The target is a YozE SAM-like domain-containing protein from Sphingomonadales. Its binding site spans helices and adjoining loops that mix hydrophobic, polar and charged side chains. The binder is an antibody Fv.

Target sequence: MPFGQWLAEIAEINGDLHSLIMFSRADPLFPRDGEPDAVRSRLQSVWADQDLLPVVDEAERLWRSTCQGDSSGVTPSGKLRK

Starting Fv: VH: QVQLVQSGAEVKKPGSSVKVSCKASGGTISNGPISWVRQAPGQGLEWMGWIIADYDETNYAQKFQGRVIITADESSNTAYMELNSLKSEDTAVYYCAKGQNYKVYYDGRSKYEYTEIWGQGTMVTVSS VL: DIVLTQTPLSLPVSLGDQASISCRSSQSLDDNPPFTMFHWYLQKPGQSPKLLIYKISNRVSGVPDRFSGSGSGTDFTLKISRVEAEDLGVYFCSQFSLFTGVTFGAGTKLELK

Predicted structure:
Amino acid sequence: MPFGQWLAEIAEINGDLHSLIMFSRADPLFPRDGEPDAVRSRLQSVWADQDLLPVVDEAERLWRSTCQGDSSGVTPSGKLRK
Amino acid sequence: QVQLVQSGAEVKKPGSSVKVSCKASGGTISNGPISWVRQAPGQGLEWMGWIIADYDETNYAQKFQGRVIITADESSNTAYMELNSLKSEDTAVYYCAKGQNYKVYYDGRSKYEYTEIWGQGTMVTVSS
Amino acid sequence: DIVLTQTPLSLPVSLGDQASISCRSSQSLDDNPPFTMFHWYLQKPGQSPKLLIYKISNRVSGVPDRFSGSGSGTDFTLKISRVEAEDLGVYFCSQFSLFTGVTFGAGTKLELK
């Protein structure tokens, strides 16, 4: 499962990832097919709360421990960068 | 470091259009929105909209929806704001502004800090 | 839309005074995480606005520590512990919403008596 999709679909909303999960669901252009770096790029481009960038580091650690190494090159639907 | 340099002052007639440019140097117009903000003489600041050049993604204040067009040309590192159907009430200084995030290291850790760069402003006078 | 109401609109001071500027939001900014941020700007005469404080209380690099921001919910405050001549100008509060845009307060003119 791609990182972006995994993040948007996590059932647990409470805790350290809450704000990042809420952003991933609210942003119509969130990179659901994206790897962690695509998520970082989106946050930087839209100028999301800077404190979310370290939260991506923690989310990536959790994603790799549960989904192990499948950094899927497949990008789901959404507007691409030009 | 990053600088935003805007095009020069303009005098316009009612009903015409104006296009103000905002060129970045020492940095890029990507990686964060570029906002356009105006200030009528003796008045406060009024946000008009922004562009996220990375995605060609715009967001306009409701007051300007349908009259403003914000564009960006990454190859020239320049953003543009076009305001149509000008009225005397549009007489103002027009600013572009861009935020930037910086990663800083301290005590074996890192955090992001933030700053903003504003252009010098462009006076647009609308008179008959 | 979020409306920001600044008080006072004019703040006459003597150099060395403490100054305090209030900004009140029409909606709680705590209730829209992570979407809404609150900032303070200074515009000196004849200059573009400059960011002083971002995300309520964080000073931009190079801003002296005599400036402090605080608040939550709907109520926000900028304080200057000892006003210097370089601090004179118009202060604006601002909210930045990732999906709906930016609004500014009407400004507070900090000026000598």
């Amino acid at each position: 499962m791609p990182f972006g999709q995994w993040l948007a679909e996590i059932a647990e909303i409470n805790g350290d990832l809450h704000s990042l999960i809420m952003f991933s669901r609210a942003d119509p252009l969130f990179p659901r097919d994206g790897e962690p770096d695509a998520v970082r790029s989106r946050l930087q481009s839209v100028w999301a709360d800077q404190d979310l960038l370290p939260v991506v580091d923690e989310a990536e650690r959790l994603w790799r421990s549960t989904c192990q190494g499948d950094s899927s090159g497949v990008t789901p639907s959404g507007k691409l960068r030009k | 470091q990053v600088q935003l340099v805007q095009s020069g002052a303009e005098v316009k007639k009612p009903g015409s259009s104006v296009k103000v440019s905002c060129k970045a140097s020492g940095g890029t117009i990507s990686n964060g929105p570029i906002s356009w903000v105006r200030q009528a003489p003796g008045q406060g600041l009024e946000w008009m909209g922004w562009i996220i050049a990375d995605y060609d993604e715009t967001n306009y204040a409701q007051k300007f929806q349908g009259r403003v067009i914000i564009t960006a040309d990454e190859s020239s590192n320049t953003a543009y704001m076009e305001l149509n159907s000008l009225k005397s009430e549009d007489t103002a200084v027009y600013y572009c502004a861009k935020g930037q995030n910086y990663k800083v290291y301290y005590d074996g850790r890192s955090k992001y800090e933030y700053t903003e760069i504003w252009g010098q402003g462009t006076m647009v006078t609308v008179s008959s | 839309d979020i409306v920001l109401t600044q008080t006072p609109l004019s703040l006459p001071v003597s150099l060395g005074d403490q100054a305090s500027i209030s900004c009140r939001s029409s909606q709680s900014l705590d209730d829209n995480p992570p979407f809404t941020m609150f900032h303070w700007y200074l515009q000196k005469p004849g200059q573009s606005p400059k960011l002083l404080i971002y995300k309520i209380s964080n000073r931009v690099s190079g801003v002296p520590d005599r400036f402090s921001g605080s608040g939550s919910g709907t109520d926000f405050t900028l304080k200057i512990s000892r006003v210097e001549a370089e601090d004179l100008g118009v202060y604006f509060c601002s909210q930045f919403s990732l999906f709906t845009g930016v609004t500014f307060g009407a400004g507070t003119k900090l000026e000598l008596k």

All structures and binding outcomes here are computational predictions, and none has been measured. Numbering is sequential along each chain. Binder residues are labelled VH or VL, and unlabelled residues belong to the target.

In the starting model, VH P33, VH Y114 and VL F96 surround W47. VH E57 forms a salt bridge with R42, and VL K55 pairs with D49 and D51. Each design is made from, and compared with, the best so far, called the reference.

Design 1 combines VH G99S and VH Q100E, and predicted binding is flat. Both original residues only graze W47, and neither replacement holds a steady target contact. The new hydroxyl and charge appear to find no partner, and the starting Fv remains the reference.

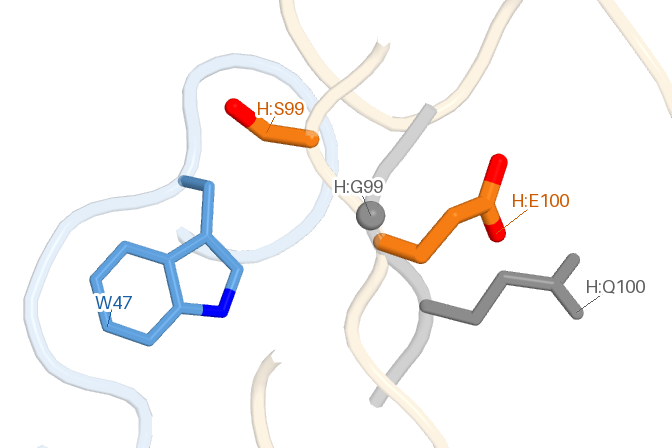
VH G99S and VH Q100E beside W47, with old side chains in gray, new ones in orange and target residues in blue. These views use one predicted model apiece and draw its polar contacts as dashes; the text counts only contacts that most of the models share.

With VH P33A and VL M37S in design 2, modelled binding deteriorates. In the reference, the proline rests against W47, and the methionine lightly touches W47 and D49. The variant cannot be placed reliably, so a loss of nonpolar surface around the tryptophan is only a possible explanation.

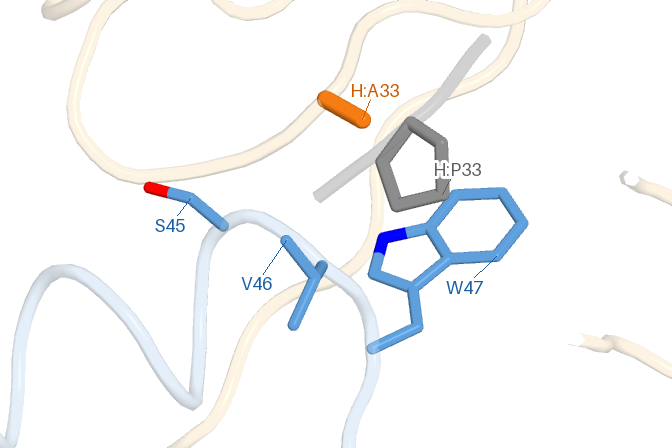
VH P33A with target S45, V46 and W47.

After VH G32Q and VH Y112E, the predicted affinity of design 3 stands below that of the reference. The glycine lies at the edge of Q44 and S45, while the tyrosine covers Q50, L53 and P54. No dependable pose emerges for the variant. Glutamate may suit that partly hydrophobic patch poorly, or glutamine may crowd its loop.

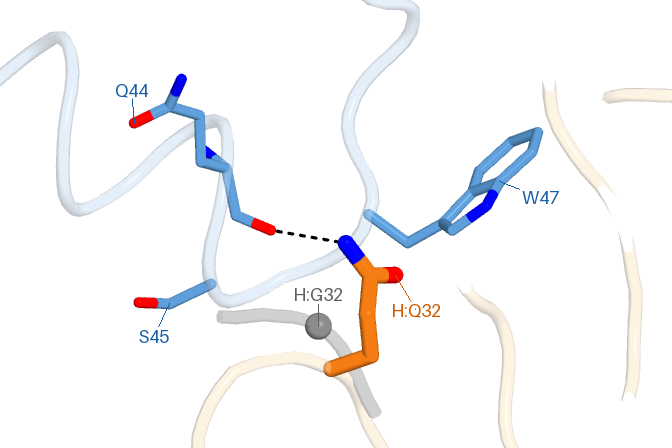
VH G32Q near target Q44, S45 and W47.

Design 4, carrying VH Y55N and VH Y112R, is computed to be about equivalent to the reference. The asparagine merely brushes R42, where tyrosine packed against R42 and S45. The arginine keeps Q50 but gives up L53 and P54. Neither aromatic ring seems essential in this background.

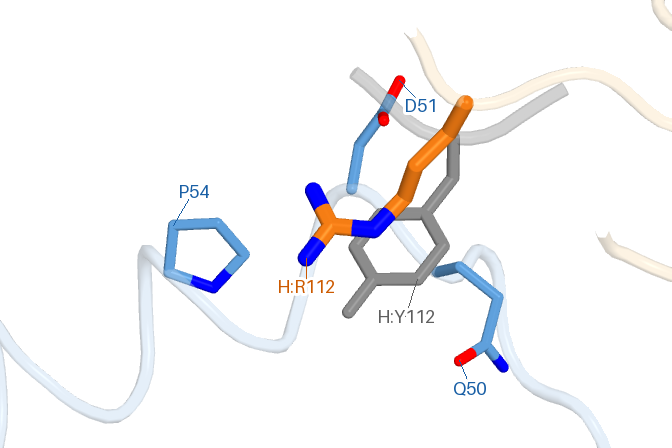
VH Y112R with target Q50, D51 and P54, the old binder superimposed on the new pose.

If VH N31L and VH E113Q are made, as in design 5, the Fv is expected to bind about equally well. VH position 31 keeps a marginal contact with Q44 and loses one with S45, while VH position 113 loses its faint contact with Q50. Both are probably too peripheral for these mutations to matter.

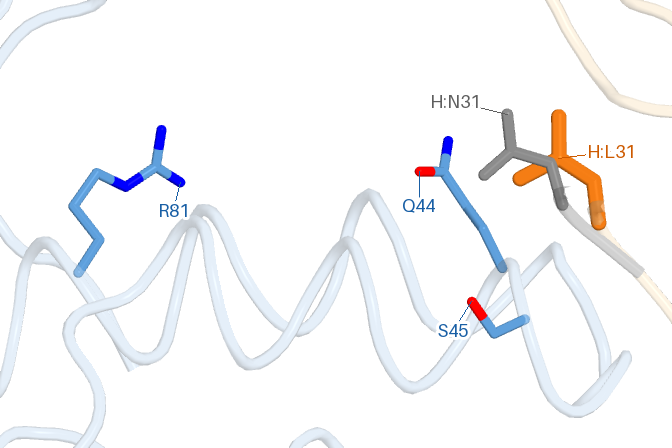
VH N31L with target Q44, S45 and R81.

Design 6, with VH P33A and VH E57F, is predicted to be a much weaker binder than the reference. It replaces both the proline against W47 and the carboxylate that pairs with R42, and it yields no trustworthy pose. Phenylalanine cannot form a salt bridge, a plausible cost, but the two effects are not separated.

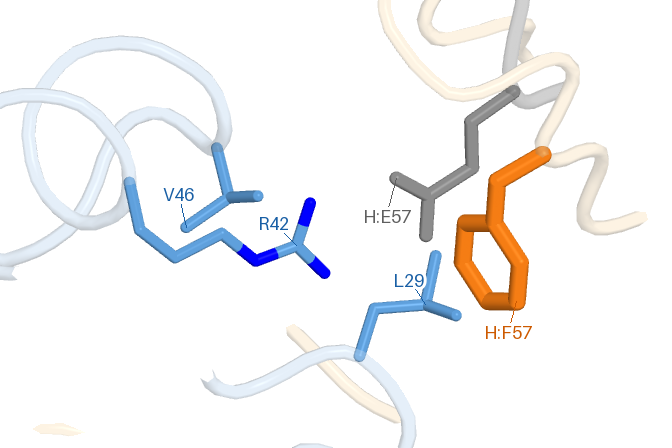
VH E57F with target L29, R42 and V46.

For VH Y55D and VL F99V in design 7, predicted binding is down. The original rings lie against R42 and S45, and against A26 and D27, respectively, and the new contacts cannot be assigned with confidence. Since design 4 tolerates losing the VH Y55 ring, the added charge or the smaller VL side chain may be responsible.

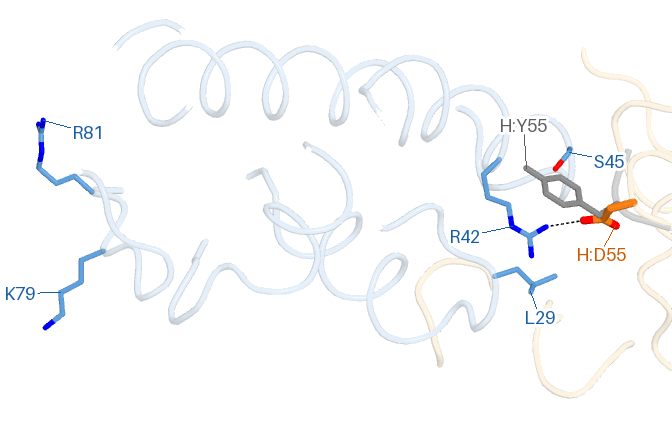
VH Y55D with target L29, R42, S45, K79 and R81.

With VH Q100E and VH N101I in design 8, modelled binding improves greatly. Where asparagine reached only Q50, isoleucine packs against Q44, W47, Q50 and L53. VH E100 turns a glancing contact with W47 into a backbone hydrogen bond, and VH Y114 gains hydrogen bonds to the backbone of A48, D49 and Q50.

A branched hydrocarbon suits the tryptophan and leucine surfaces, so the isoleucine is the likelier driver, especially as VH Q100E brings no gain in design 1. Neither mutation is tested alone, however. Both are carried forward in the new reference.

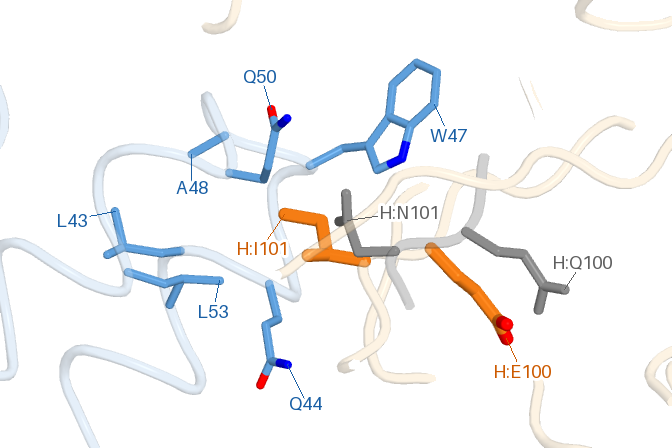
VH N101I and VH Q100E with target L43, Q44, W47, A48, Q50 and L53.

After VH I101A and VL F99N, the predicted affinity of design 9 stands far below that of the reference. Alanine retains Q50 but no longer reaches Q44, W47 or L53. The asparagine only skims A26 and P28, where phenylalanine packed against A26 and D27. Reduced packing at both patches probably contributes.

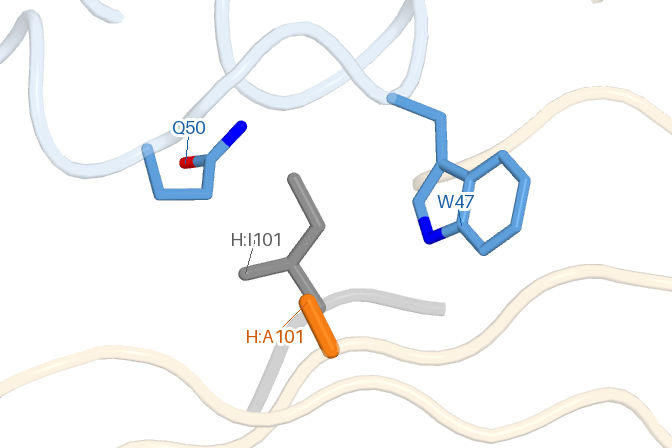
VH I101A with target W47 and Q50, the old binder superimposed on the new pose.

Design 10, carrying VH I101S and VL F96Y, is computed to be weaker than the reference. Serine keeps only Q50 of the isoleucine's partners, and the backbone hydrogen bond between VH E100 and W47 disappears. The tyrosine preserves packing with W47 and adds a hydrogen bond to the V46 backbone, which apparently does not compensate.

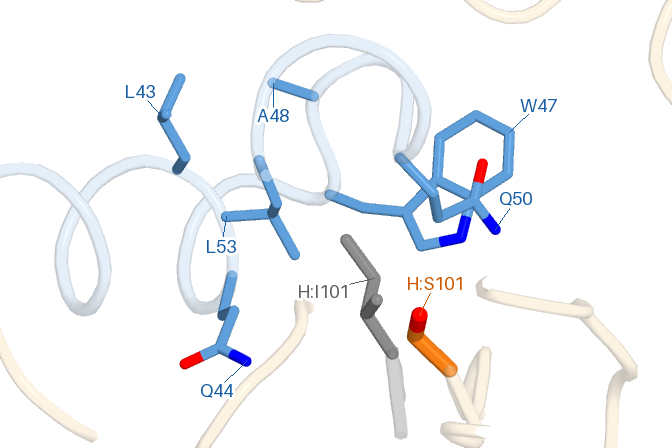
VH I101S with target L43, Q44, W47, A48, Q50 and L53.

If VH G99S and VL M37A are made, as in design 11, the Fv is expected to bind much worse. Serine meets W47 more fully than glycine did, but alanine abandons the methionine's contacts with A48 and D49 and only grazes W47. Hydrogen bonds from VH E100 to W47 and from VH Y114 to A48 and D49 also vanish. Because design 1 tolerates VH G99S, losing the long methionine is the likelier cause.

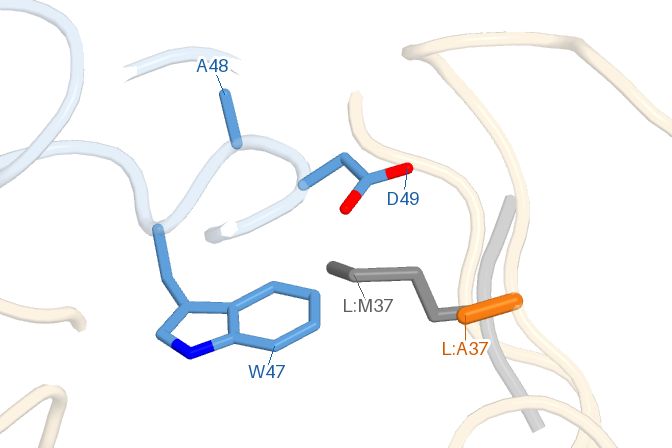
VL M37A beside target W47, A48 and D49.

Design 12, with VH G32R and VL K55Y, is predicted to be by far the weaker binder against the reference. The lysine forms salt bridges with D49 and D51 and a hydrogen bond to Q50, and neutral tyrosine cannot replace its charge. Arginine may also be too bulky where glycine sat near Q44 and S45. Without a reliable pose, both explanations remain tentative.

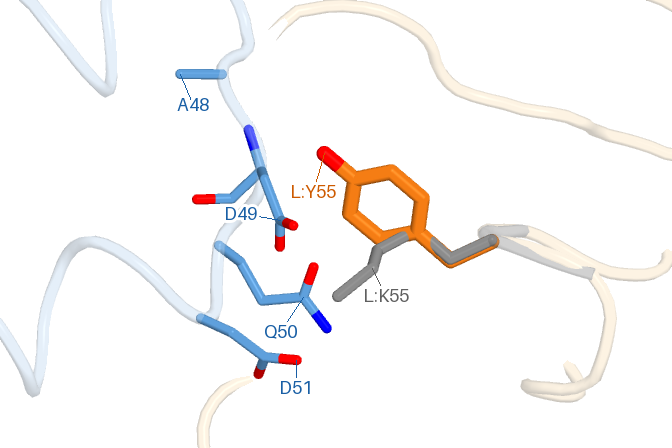
VL K55Y with target A48, D49, Q50 and D51, the variant superimposed on the reference pose.

For VH I101L and VH E116M in design 13, predicted binding is essentially unchanged. Leucine retains Q44, W47 and Q50, though not L53, and methionine lies against W47 as glutamate did. This suggests that hydrophobic bulk matters more than exact branching at VH position 101, and that VH position 116 needs no charge.

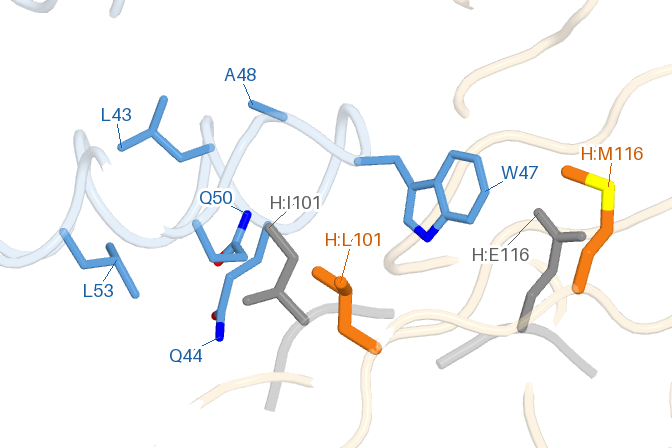
VH I101L and VH E116M with target L43, Q44, W47, A48, Q50 and L53.

With VH G32S and VH Y114V in design 14, modelled binding improves. Serine, like glycine, makes only slight contact with Q44 and S45. Valine still packs against W47 and Q50 but loses the tyrosine's hydrogen bonds to the target backbone, and VH D54 loses its bond to S45. The contacts do not explain the gain, and neither mutation can be credited alone. Both are kept, and this design becomes the reference.

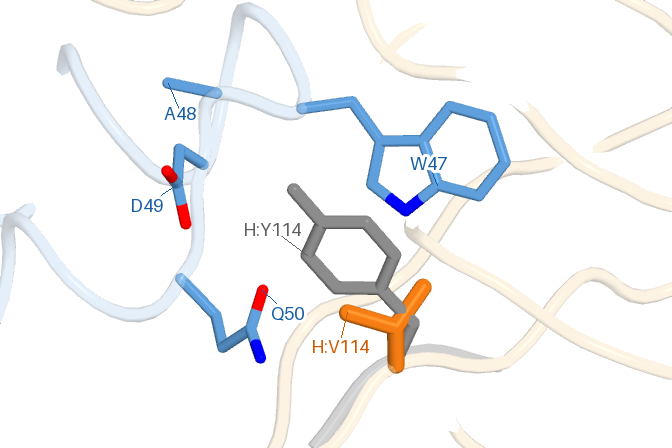
VH Y114V with target W47, A48, D49 and Q50.

After VH T115Y and VL L98E, the predicted affinity of design 15 stands far below that of the reference. VH position 115 remains at the fringe of W47, while the glutamate takes the leucine's place against F23 and V46. Removing water from a carboxylate without offering it a polar partner is costly and may explain the drop. VH E100 also loses its backbone hydrogen bond with W47.

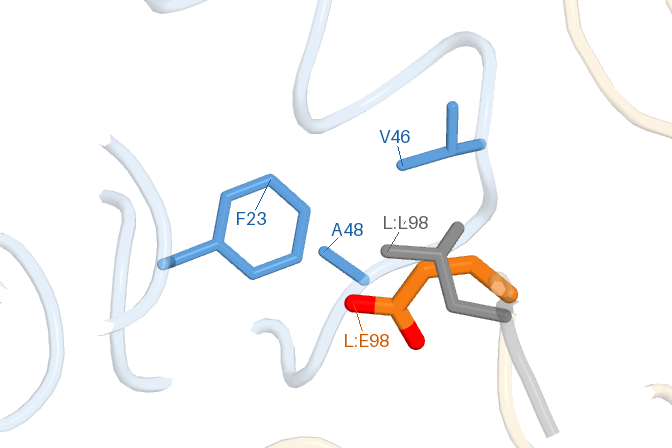
VL L98E with target F23, V46 and A48.

Design 16, carrying VH Y112V and VL P34N, is computed to be weaker than the reference. Valine holds Q50 but not L53 or P54, and asparagine loses the proline's contacts with S19 and D49. VH I101 also loses Q44, and VH E100 its bond with W47. Design 4 tolerates the same loss of L53 and P54, so the VL mutation or these indirect changes may matter more.

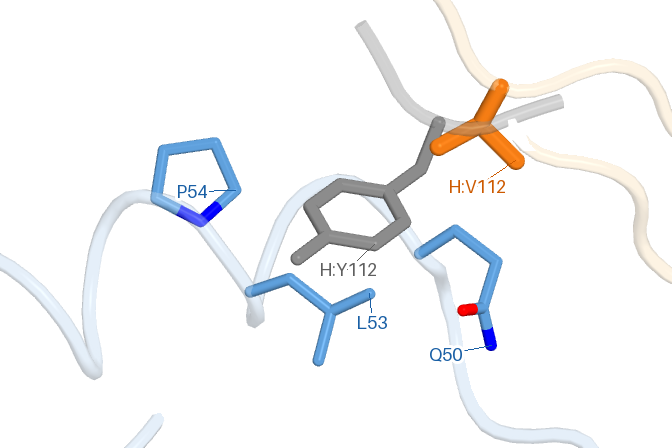
VH Y112V with target Q50, L53 and P54.

If VH P33V and VH E116I are made, as in design 17, the Fv is expected to bind about as well as the reference. Valine keeps W47 and trades the proline's packing with S45 and V46 for a backbone-to-backbone hydrogen bond with S45. Isoleucine replaces glutamate against W47. The tryptophan stays covered, which may explain the tolerance, and neither mutation is retained.

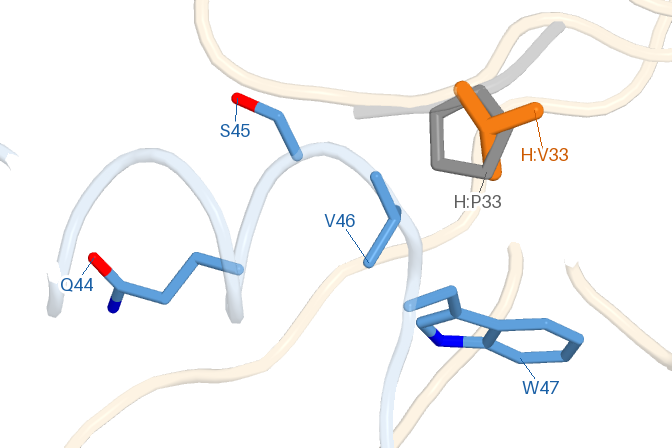
VH P33V with target Q44, S45, V46 and W47.

Design 18, with VH P33L and VL K55L, is predicted to be a much weaker binder than the reference. Its bound arrangement is too uncertain to read. Leucine may fit poorly where proline met S45, V46 and W47, and at VL position 55 it cannot form salt bridges with D49 and D51. Both designs that replace this lysine fall sharply, although each has a second mutation.

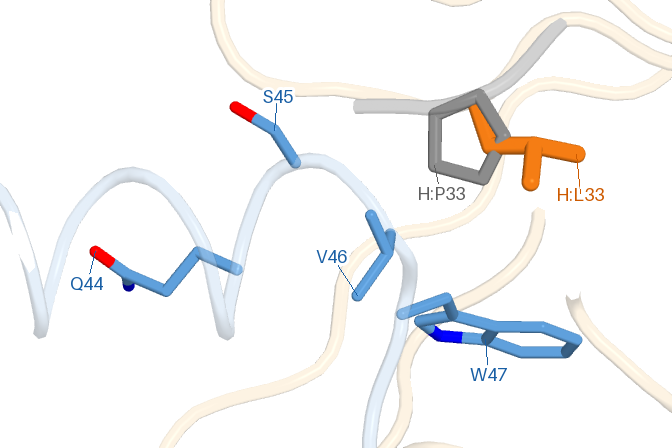
VH P33L with target Q44, S45, V46 and W47, the variant superimposed on the reference pose.

The best design overall is design 14, which carries VH G32S, VH Q100E, VH N101I and VH Y114V with an unchanged VL. It is predicted to bind far better than the starting Fv, and its interface is modelled with moderate confidence.

Final Fv: VH: QVQLVQSGAEVKKPGSSVKVSCKASGGTISNSPISWVRQAPGQGLEWMGWIIADYDETNYAQKFQGRVIITADESSNTAYMELNSLKSEDTAVYYCAKGEIYKVYYDGRSKYEVTEIWGQGTMVTVSS VL: DIVLTQTPLSLPVSLGDQASISCRSSQSLDDNPPFTMFHWYLQKPGQSPKLLIYKISNRVSGVPDRFSGSGSGTDFTLKISRVEAEDLGVYFCSQFSLFTGVTFGAGTKLELK

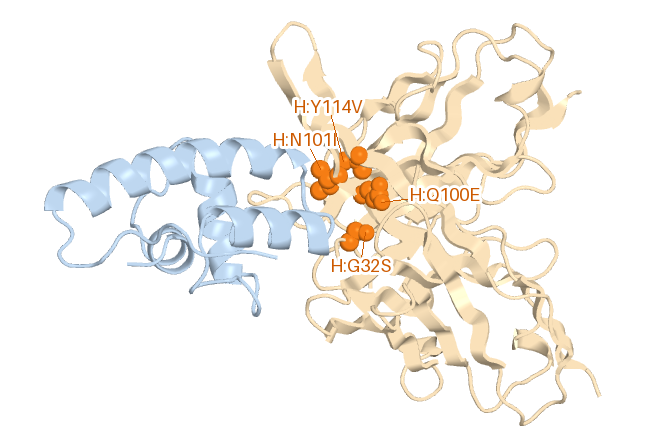
The final complex, with the target in pale blue, the binder in pale orange and side chains that differ from the start as orange spheres.

The predictions favor a binder that encloses W47 and places a sizeable aliphatic residue, isoleucine or leucine, at VH position 101. Around the tryptophan, they accept proline or valine at VH position 33 and favor valine at VH position 114 when paired with VH S32. They also support keeping VL M37 against A48 and D49, hydrophobic VL L98 against F23 and V46, and aromatic VL F99 against A26 and D27. Complementary charges flank this core, with VL K55 facing D49 and D51 and VH E57 facing R42.

Because the mutations come in pairs, these preferences are inferences. On that basis, the predictions disfavor small side chains at VH position 101 or VL positions 37 and 99, alanine or leucine at VH position 33, a carboxylate against F23 and V46, and removal of either charged partner.